Engineer: A glutamate flanked by glycine and phenylalanine sits in a loop of our target, the sulfur carrier protein ThiS from Hyphomicrobiales.

Target: MALTVNGERRSLHARTPRELLAELELEGEFFAIAVNRRVITKARWNEAVLRDGDSVEIVTPRQGG

Starting antibody Fv: VH: QVQLVQSGAEVKKPGASVKVSCKASGYTFSKKFIHWVRQAPGQRLEWMGDIAPLLNQPGYNQKFKGRVTITRDTSASTAYMELSSLRSEDTAVYYCARGFSGSFDSWGQGTLVTVSS VL: DIVMTQSPLSLPVTPGEPASISCRSRQSVDPDDDDTYFAWYLQKPGQSPQLLIYKISNRFSGVPDRFSGSGSGTDFTLKISRVEAEDVGVYYCFQRTPDTTTFGGGTKLEIK

Predicted structure:
Amino acid sequence: MALTVNGERRSLHARTPRELLAELELEGEFFAIAVNRRVITKARWNEAVLRDGDSVEIVTPRQGG
Amino acid sequence: QVQLVQSGAEVKKPGASVKVSCKASGYTFSKKFIHWVRQAPGQRLEWMGDIAPLLNQPGYNQKFKGRVTITRDTSASTAYMELSSLRSEDTAVYYCARGFSGSFDSWGQGTLVTVSS
Amino acid sequence: DIVMTQSPLSLPVTPGEPASISCRSRQSVDPDDDDTYFAWYLQKPGQSPQLLIYKISNRFSGVPDRFSGSGSGTDFTLKISRVEAEDVGVYYCFQRTPDTTTFGGGTKLEIK
């Protein structure tokens, strides 16, 4: 399927946000994910469905000391 | 096999800026976060921030936000940390480290930054 | 912020004897995705830190099985079943949550 990830078009096989992180090889880190400008909570990363043409934003959350 | 090689030691005056480089080899640079951690003489380690090279997405420890800028050049497999408005308290060894399962599995050799009048 | 306090601050040990290092956080280290990101590092004299234990109890590749980690909530422990001369250095506990990343104050292990 074709996804736009952080403004860049990519041909990917991922069907969920969790699979997307794995396919992009972004392991062991903290992220916030939005699909079509709607935040997907981490509890839904294994169940939320990515569709062809979706716009995905992957960002690191703010961290403090 | 995995190696992070940092730029050399620096001596700076208060108010100046410093930019430390971290060149990665032995793995796919874009796959892993690069973290920055500093250690003042005789003190504990202190996390400063990170970057996801593939996403060009920095994250910062709030203590340093506004003074630290973390960037990368993916074609050179290199990450950078710039600290501005230096103070004597910023005298420390600065490390880059590669992310691994929420931890840091590979560390650079460290870069001593000395801030003195 | 999750403040972490290590004890003891200094730990002299006779080679061949066991050692135990405690790390206590003021707040519970919340699991993320059923994992708790708690780790132990060793910084040998004049060297960069090295990862020993990640996710509480997993030994990193190449770390001898005399090292073990345990704990939950606010209390975490690193044990060395039989201290060797090469184990000298400062041990740091470490935690990550989505909001904070912090190191403990360190425990200096010495041969007496």
């Amino acid at each position: 399927m074709a996804l736009t990830v952080n403004g860049e078009r990519r041909s990917l096989h991922a069907r969920t946000p969790r699979e997307l992180l794995a396919e992009l090889e972004l392991e062991g880190e903290f992220f916030a994910i939005a699909v079509n400008r709607r935040v997907i909570t981490k509890a839904r990363w294994n169940e939320a469905v990515l569709r062809d043409g979706d716009s995905v934003e992957i960002v690191t959350p703010r961290q403090g000391g | 096999q995995v190696q992070l090689v940092q730029s050399g030691a620096e001596v700076k005056k208060p108010g100046a800026s410093v930019k430390v480089s971290c060149k990665a080899s032995g793995y796919t640079f874009s796959k892993k976060f690069i973290h920055w951690v500093r250690q003042a003489p005789g003190q504990r380690l202190e996390w400063m921030g990170d970057i996801a090279p593939l996403l060009n997405q920095p994250g910062y420890n709030q203590k340093f936000k506004g003074r630290v800028t973390i960037t990368r050049d993916t074609s050179a497999s290199t990450a950078y940390m710039e600290l501005s408005s230096l103070r004597s308290e910023d005298t420390a060894v600065y490390y880059c480290a590669r992310g691994f399962s929420g931890s840091f599995d590979s560390w650079g050799q460290g870069t001593l930054v000395t801030v003195s009048s | 912020d999750i403040v972490m306090t290590q004890s003891p601050l200094s730990l002299p040990v006779t080679p061949g004897e066991p050692a135990s290092i405690s790390c206590r956080s003021r707040q519970s280290v919340d699991p993320d995705d059923d994992d708790t990101y708690f780790a132990w590092y060793l910084q040998k004299p004049g060297q960069s830190p090295q990862l020993l234990i990640y996710k509480i109890s997993n030994r990193f590749s190449g770390v001898p099985d005399r090292f073990s980690g345990s704990g939950s909530g606010t209390d975490f422990t690193l044990k060395i079943s039989r201290v060797e001369a090469e184990d000298v250095g400062v041990y740091y506990c470490f935690q990550r949550t989505p909001d904070t990343t912090t190191f403990g104050g360190g425990t200096k292990l010495e041969i007496k």

What surrounds that glutamate?

Analyst: Glu29 meets Phe33, His35 and Asp50 of the heavy chain (HC) and Arg96 of the light chain (LC). Numbering is sequential along each chain, and from here on, residues without a chain label are the target's. All structures and binding changes are computed, not measured.

Engineer: What about a variant with HC K32P, LC R96K and LC P98E?

Analyst: HC Lys32 has no stable contact, LC Arg96 forms a salt bridge with Glu29, and both LC residues lie against Phe30. The combination is predicted to be strongly advantageous and becomes the best design so far. LC Lys96 keeps the bridge and adds a hydrogen bond to the Gly28 backbone, both Phe30 contacts persist, and HC Pro32 grazes Leu24 and Glu25. No single mutation can take the credit.

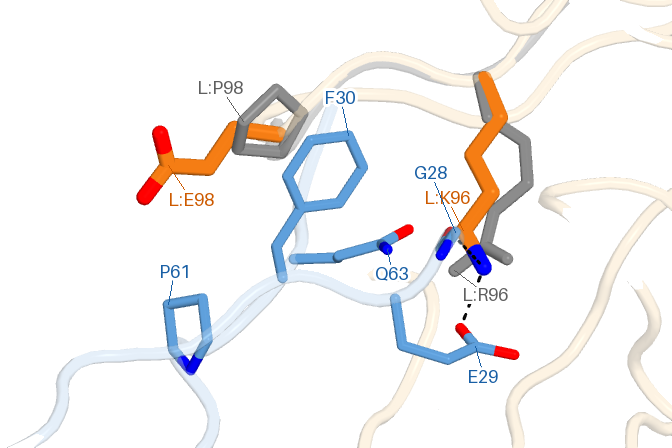
LC R96K and P98E near Gly28, Glu29 and Phe30, with old side chains gray, new ones orange and target residues blue. The close-ups each come from a single predicted structure, whose polar contacts are dashed; the discussion ignores those that don't recur across predictions.

Engineer: From there, HC K31E, HC G99M and LC T97L?

Analyst: HC Lys31 bonds to the Glu23 backbone and rests on Leu24 and Glu25. HC Gly99 skims Glu29; LC Thr97 skims Phe30 and Gln63. This is predicted to be very damaging. The binder shifts, and although HC Met99 reaches Glu29, the other two disengage. Glu25 may repel the new glutamate.

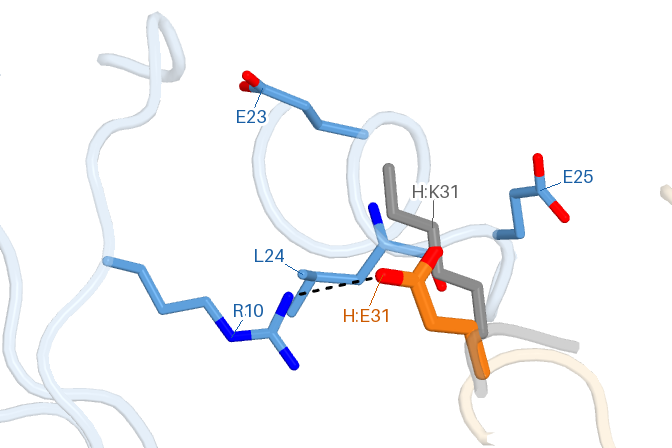
HC K31E beside Glu23, Leu24 and Glu25.

Engineer: And HC F33L alone?

Analyst: The ring spans Leu26, Glu29, Phe31 and Thr60. Replacing it is predicted to be damaging. Leucine retains only Glu29, probably because it is too small to cover that surface.

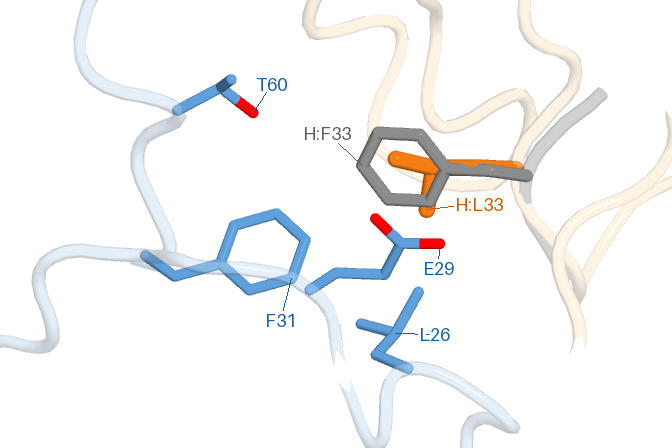
HC F33L with Leu26, Glu29, Phe31 and Thr60.

Engineer: How does HC Q57Y fare?

Analyst: The glutamine hydrogen-bonds to the Ile58 and Thr60 backbones and the Thr60 side chain. The prediction is strongly damaging. Tyrosine lies against Val59 and Thr60 but keeps only the Thr60 backbone bond, so its packing apparently cannot repay the lost bonds.

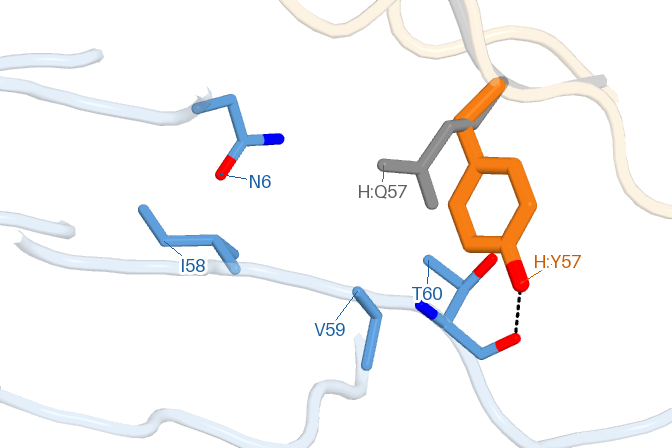
HC Q57Y beside Ile58, Val59 and Thr60.

Engineer: HC P32L with HC L55V?

Analyst: HC Pro32 grazes Leu24 and Glu25, while HC Leu55 sits against Asn6 and Ile58. The pair is predicted to be severely damaging. HC Leu32 holds nothing steadily, HC Val55 makes only glancing contacts, and the binder moves. Valine may lack the necessary reach.

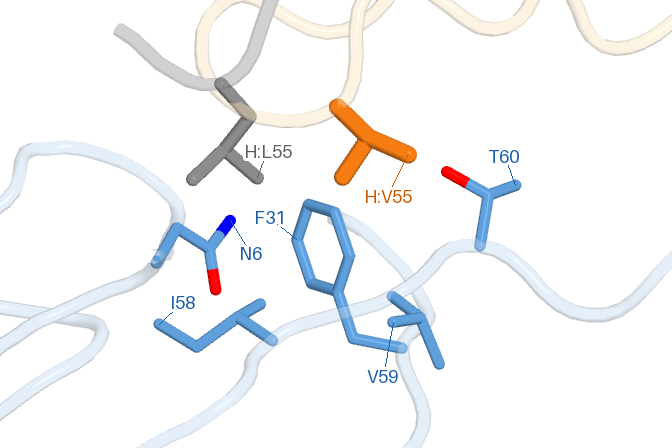
HC L55V near Asn6 and Ile58.

Engineer: What about HC P32K, LC K96Q and LC T100I?

Analyst: LC Lys96 holds Gly28, Glu29 and Phe30. HC Pro32 lightly touches Leu24 and Glu25, as LC Thr100 does Gln63 and Gly64. The variant is predicted to be highly damaging. LC Gln96 keeps Phe30 and bonds to Arg62, while the other two find no lasting partner. Removing the positive charge beside Glu29 plausibly contributes.

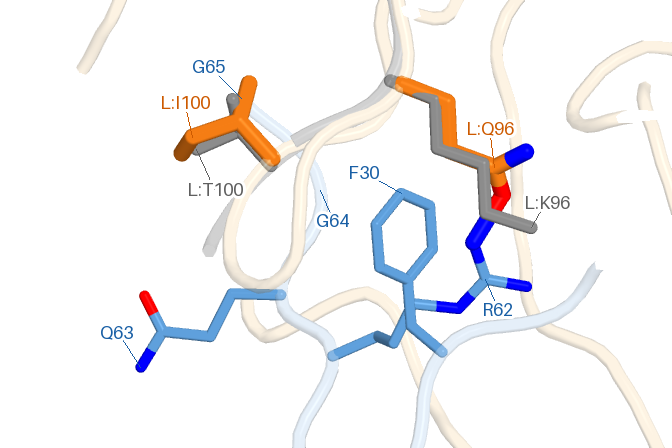
LC K96Q and T100I with Phe30, Arg62 and Gln63.

Engineer: And HC K31L?

Analyst: The lysine contacts the Glu23 backbone, Leu24 and Glu25. Leucine is predicted to be advantageous and is carried forward. It keeps Leu24 and Glu25 without the hydrogen bond, suggesting that nonpolar packing suffices here. Elsewhere, LC Asp34 gains a salt bridge to Arg18.

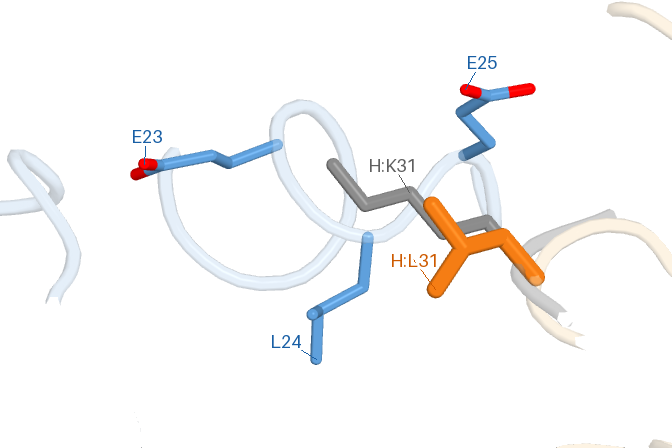
HC K31L beside Glu23, Leu24 and Glu25.

Engineer: What does HC F33L do on this background?

Analyst: The phenylalanine still covers Leu26, Glu29, Phe31 and Thr60. Again the mutation is predicted to be damaging. Only Glu29 stays in contact, pointing to the same packing loss.

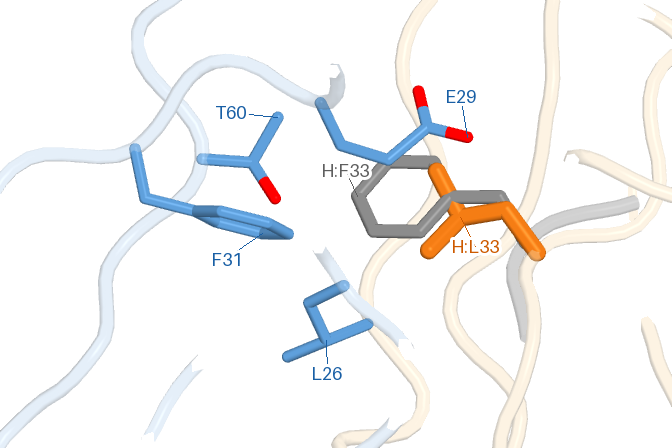
HC F33L among Leu26, Glu29, Phe31 and Thr60.

Engineer: HC G99I plus LC T101Y?

Analyst: HC Gly99 just reaches Glu29, and LC Thr101 has no consistent partner. Together they are predicted to be very damaging. No reliable bound arrangement emerges, so contacts cannot explain why.

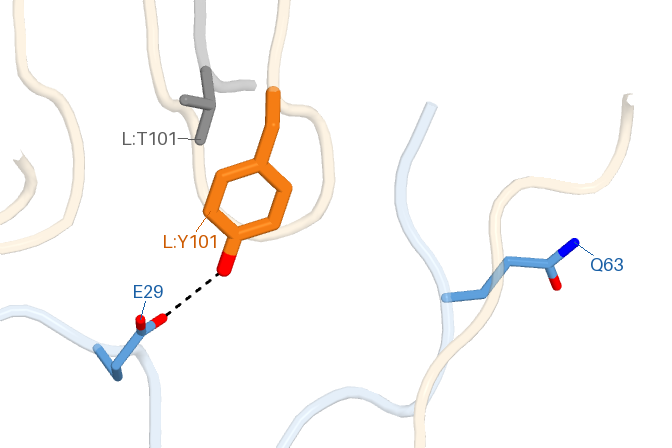
LC T101Y with Glu29 and Gln63.

Engineer: And HC Q57Y now?

Analyst: The glutamine bonds to Ile58 and Thr60 and leans on Val59 and Thr60. Tyrosine is once more predicted to be strongly damaging. It preserves the packing but none of the hydrogen bonds, the likely cost, and HC Leu55 loses Phe31.

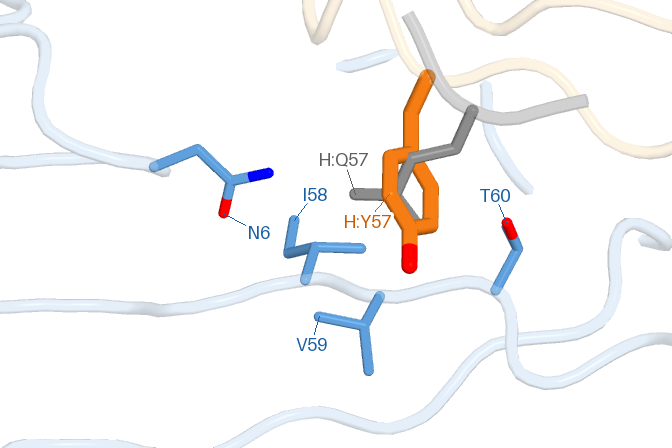
HC Q57Y near Ile58, Val59 and Thr60.

Engineer: Suppose HC F33L, L55W and P58T come with LC P31D?

Analyst: HC Phe33 covers its usual patch, HC Leu55 meets Phe31 and Ile58, HC Pro58 brushes Thr60, and LC Pro31 has no firm contact. This set is predicted to be advantageous, making it the best design so far. HC Trp55 spreads across Asn6, Leu24, Leu26 and Ile58, and LC Asp31 pairs with Lys42. HC Thr58 grazes Thr60 and Arg62. The broad indole and new salt bridge may outweigh HC Leu33 touching only Glu29.

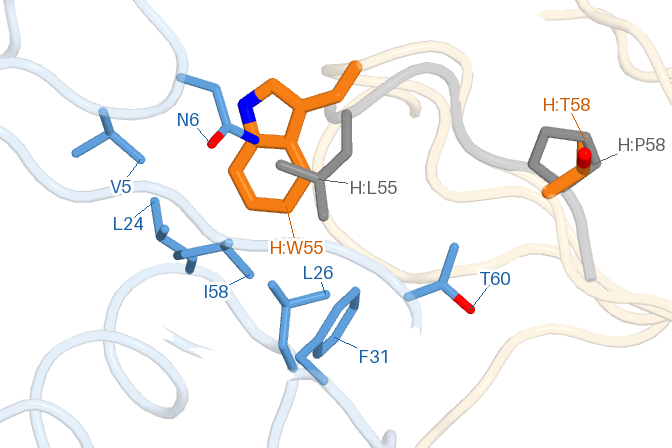
HC L55W and P58T with Asn6, Leu24, Leu26, Ile58 and Thr60.

Engineer: Then HC P32L and L33F with LC D31P and K96R?

Analyst: HC Pro32 rests on Glu25 and HC Leu33 on Glu29; LC Asp31 and LC Lys96 form salt bridges to Lys42 and Glu29, respectively. The change is predicted to be severely damaging. The binder's placement is too uncertain to supply a reason.

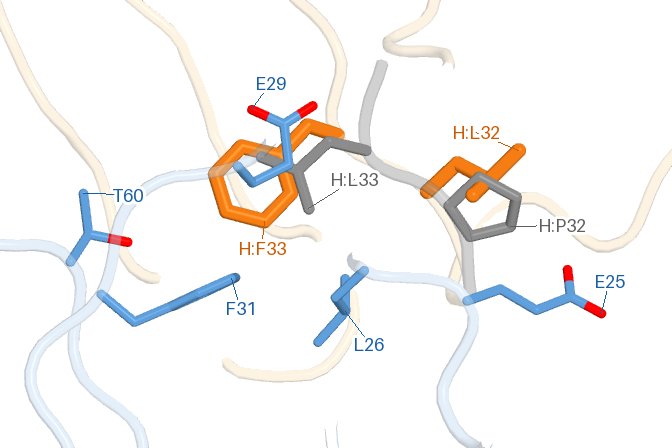
HC P32L and L33F near Glu25, Glu29 and Phe31.

Engineer: HC W55F and Q57W with LC D31Q and K96T?

Analyst: These replace the indole's broad patch, the glutamine's bonds to Ile58 and Thr60, and those same two salt bridges. The predicted effect is highly damaging. HC Phe55 keeps only Asn6, HC Trp57 covers Phe31 and Ile58 through Thr60 without hydrogen bonds, and both LC residues simply lie against Phe30. Lost polar interactions probably contribute.

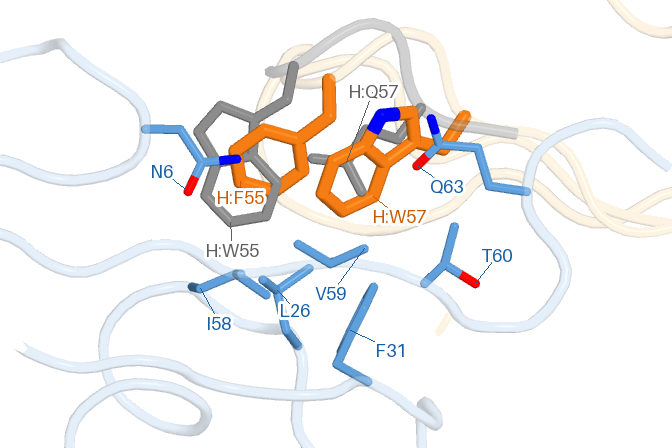
HC W55F and Q57W with Asn6, Phe31, Ile58 and Thr60.

Engineer: What of HC P32K, L33F and W55L with LC E98P?

Analyst: In order, the existing residues touch Glu25, Glu29, the patch around Leu26, and Phe30. This variant is predicted to be very damaging. HC Lys32 pairs with Glu25, HC Phe33 regains Phe31 and Thr60, and LC Pro98 keeps Phe30, but the binder shifts and HC Leu55 disengages. Losing the indole may outweigh those gains.

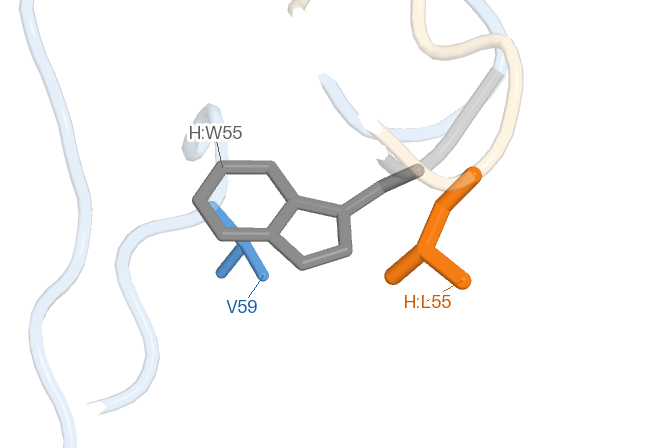
HC W55L with Val59.

Engineer: And HC L31Y with HC W55L?

Analyst: HC Leu31 meets Leu24 and Glu25; HC Trp55 covers Asn6, Leu24, Leu26 and Ile58. The pair is predicted to be damaging. HC Tyr31 keeps both partners, whereas HC Leu55 gives up Leu24 and Leu26, again suggesting that the large ring matters.

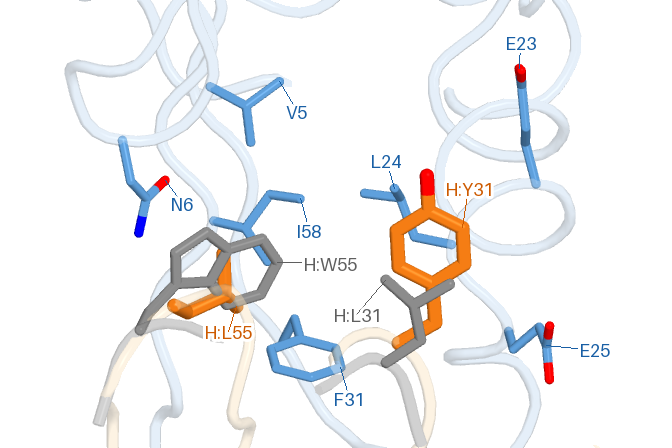
HC L31Y and W55L near Asn6, Leu24, Glu25 and Ile58.

Engineer: HC Q57Y together with HC G99F?

Analyst: HC Gln57 bonds to the Ile58 and Thr60 backbones, and HC Gly99 hardly reaches Glu29. The combination is predicted to be advantageous and is kept. HC Phe99 settles against Gly28 and Glu29. HC Tyr57 covers Phe31, Val59 and Thr60 while retaining the Ile58 backbone bond that the earlier tyrosines lack. That may explain the reversal, though both the accompanying mutation and the background differ.

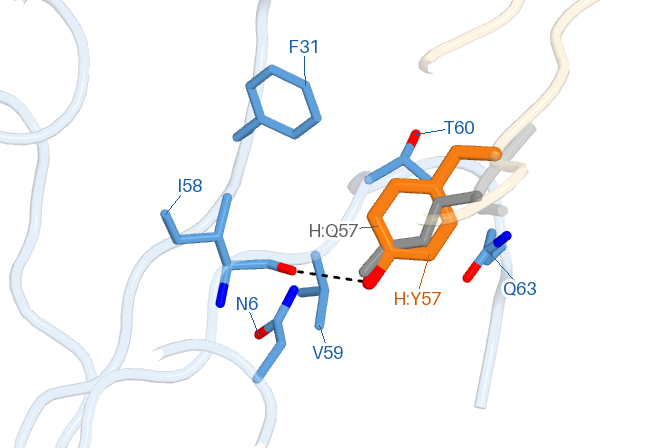
HC Q57Y with Phe31, Ile58, Val59 and Thr60.

Engineer: How about HC L31M and LC Y37L?

Analyst: HC Leu31 touches Leu24 and Glu25, and LC Tyr37 lies against Gly28 and Phe30. Changing both is predicted to be strongly damaging. Methionine keeps only Leu24 and leucine only Gly28, while the binder shifts and loses packing at Lys42 and Ala43. Either mutation could be responsible.

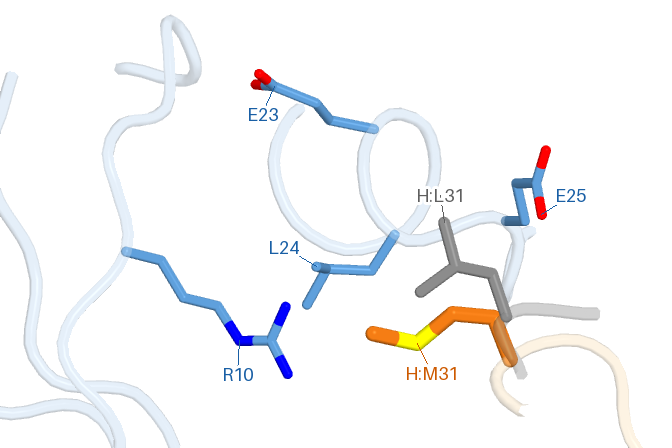
HC L31M beside Leu24 and Glu25.

Engineer: Which design is best overall?

Analyst: It carries HC K31L, K32P, F33L, L55W, Q57Y, P58T and G99F, with LC P31D, R96K and P98E. Its interface is confidently modelled, and it is predicted to bind far better than the start.

Sequence: VH: QVQLVQSGAEVKKPGASVKVSCKASGYTFSLPLIHWVRQAPGQRLEWMGDIAPLWNYTGYNQKFKGRVTITRDTSASTAYMELSSLRSEDTAVYYCARFFSGSFDSWGQGTLVTVSS VL: DIVMTQSPLSLPVTPGEPASISCRSRQSVDDDDDDTYFAWYLQKPGQSPQLLIYKISNRFSGVPDRFSGSGSGTDFTLKISRVEAEDVGVYYCFQKTEDTTTFGGGTKLEIK

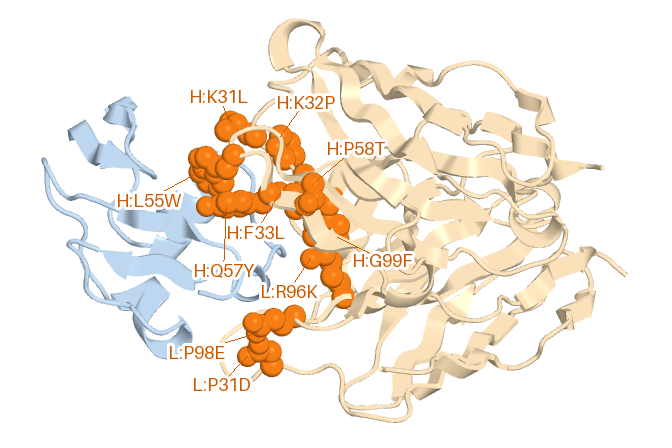
The whole complex, with the target pale blue, the binder pale orange and mutated side chains as orange spheres.

Engineer: So what does this target want from a binder?

Analyst: The predictions favor surrounding the loop from Gly28 to Phe30 with a positive charge from LC Lys96, a hydrogen bond from HC His35, and the rings of HC Phe99 and LC Tyr37. From Leu24 to Leu26, they favor nonpolar packing by HC Leu31, HC Pro32 and the broad HC Trp55. HC position 57 does best with a residue that bonds to the Ile58 backbone, and aspartates at LC positions 31 and 34 suit Lys42 and Arg18. Many of these preferences are inferred from combined mutations.

The predictions disfavor variants that put an acid at HC position 31, shrink HC position 55 or neutralize LC position 96. They also argue against HC F33L or HC Q57Y in isolation, since each appears in an improved design only alongside other mutations that add packing.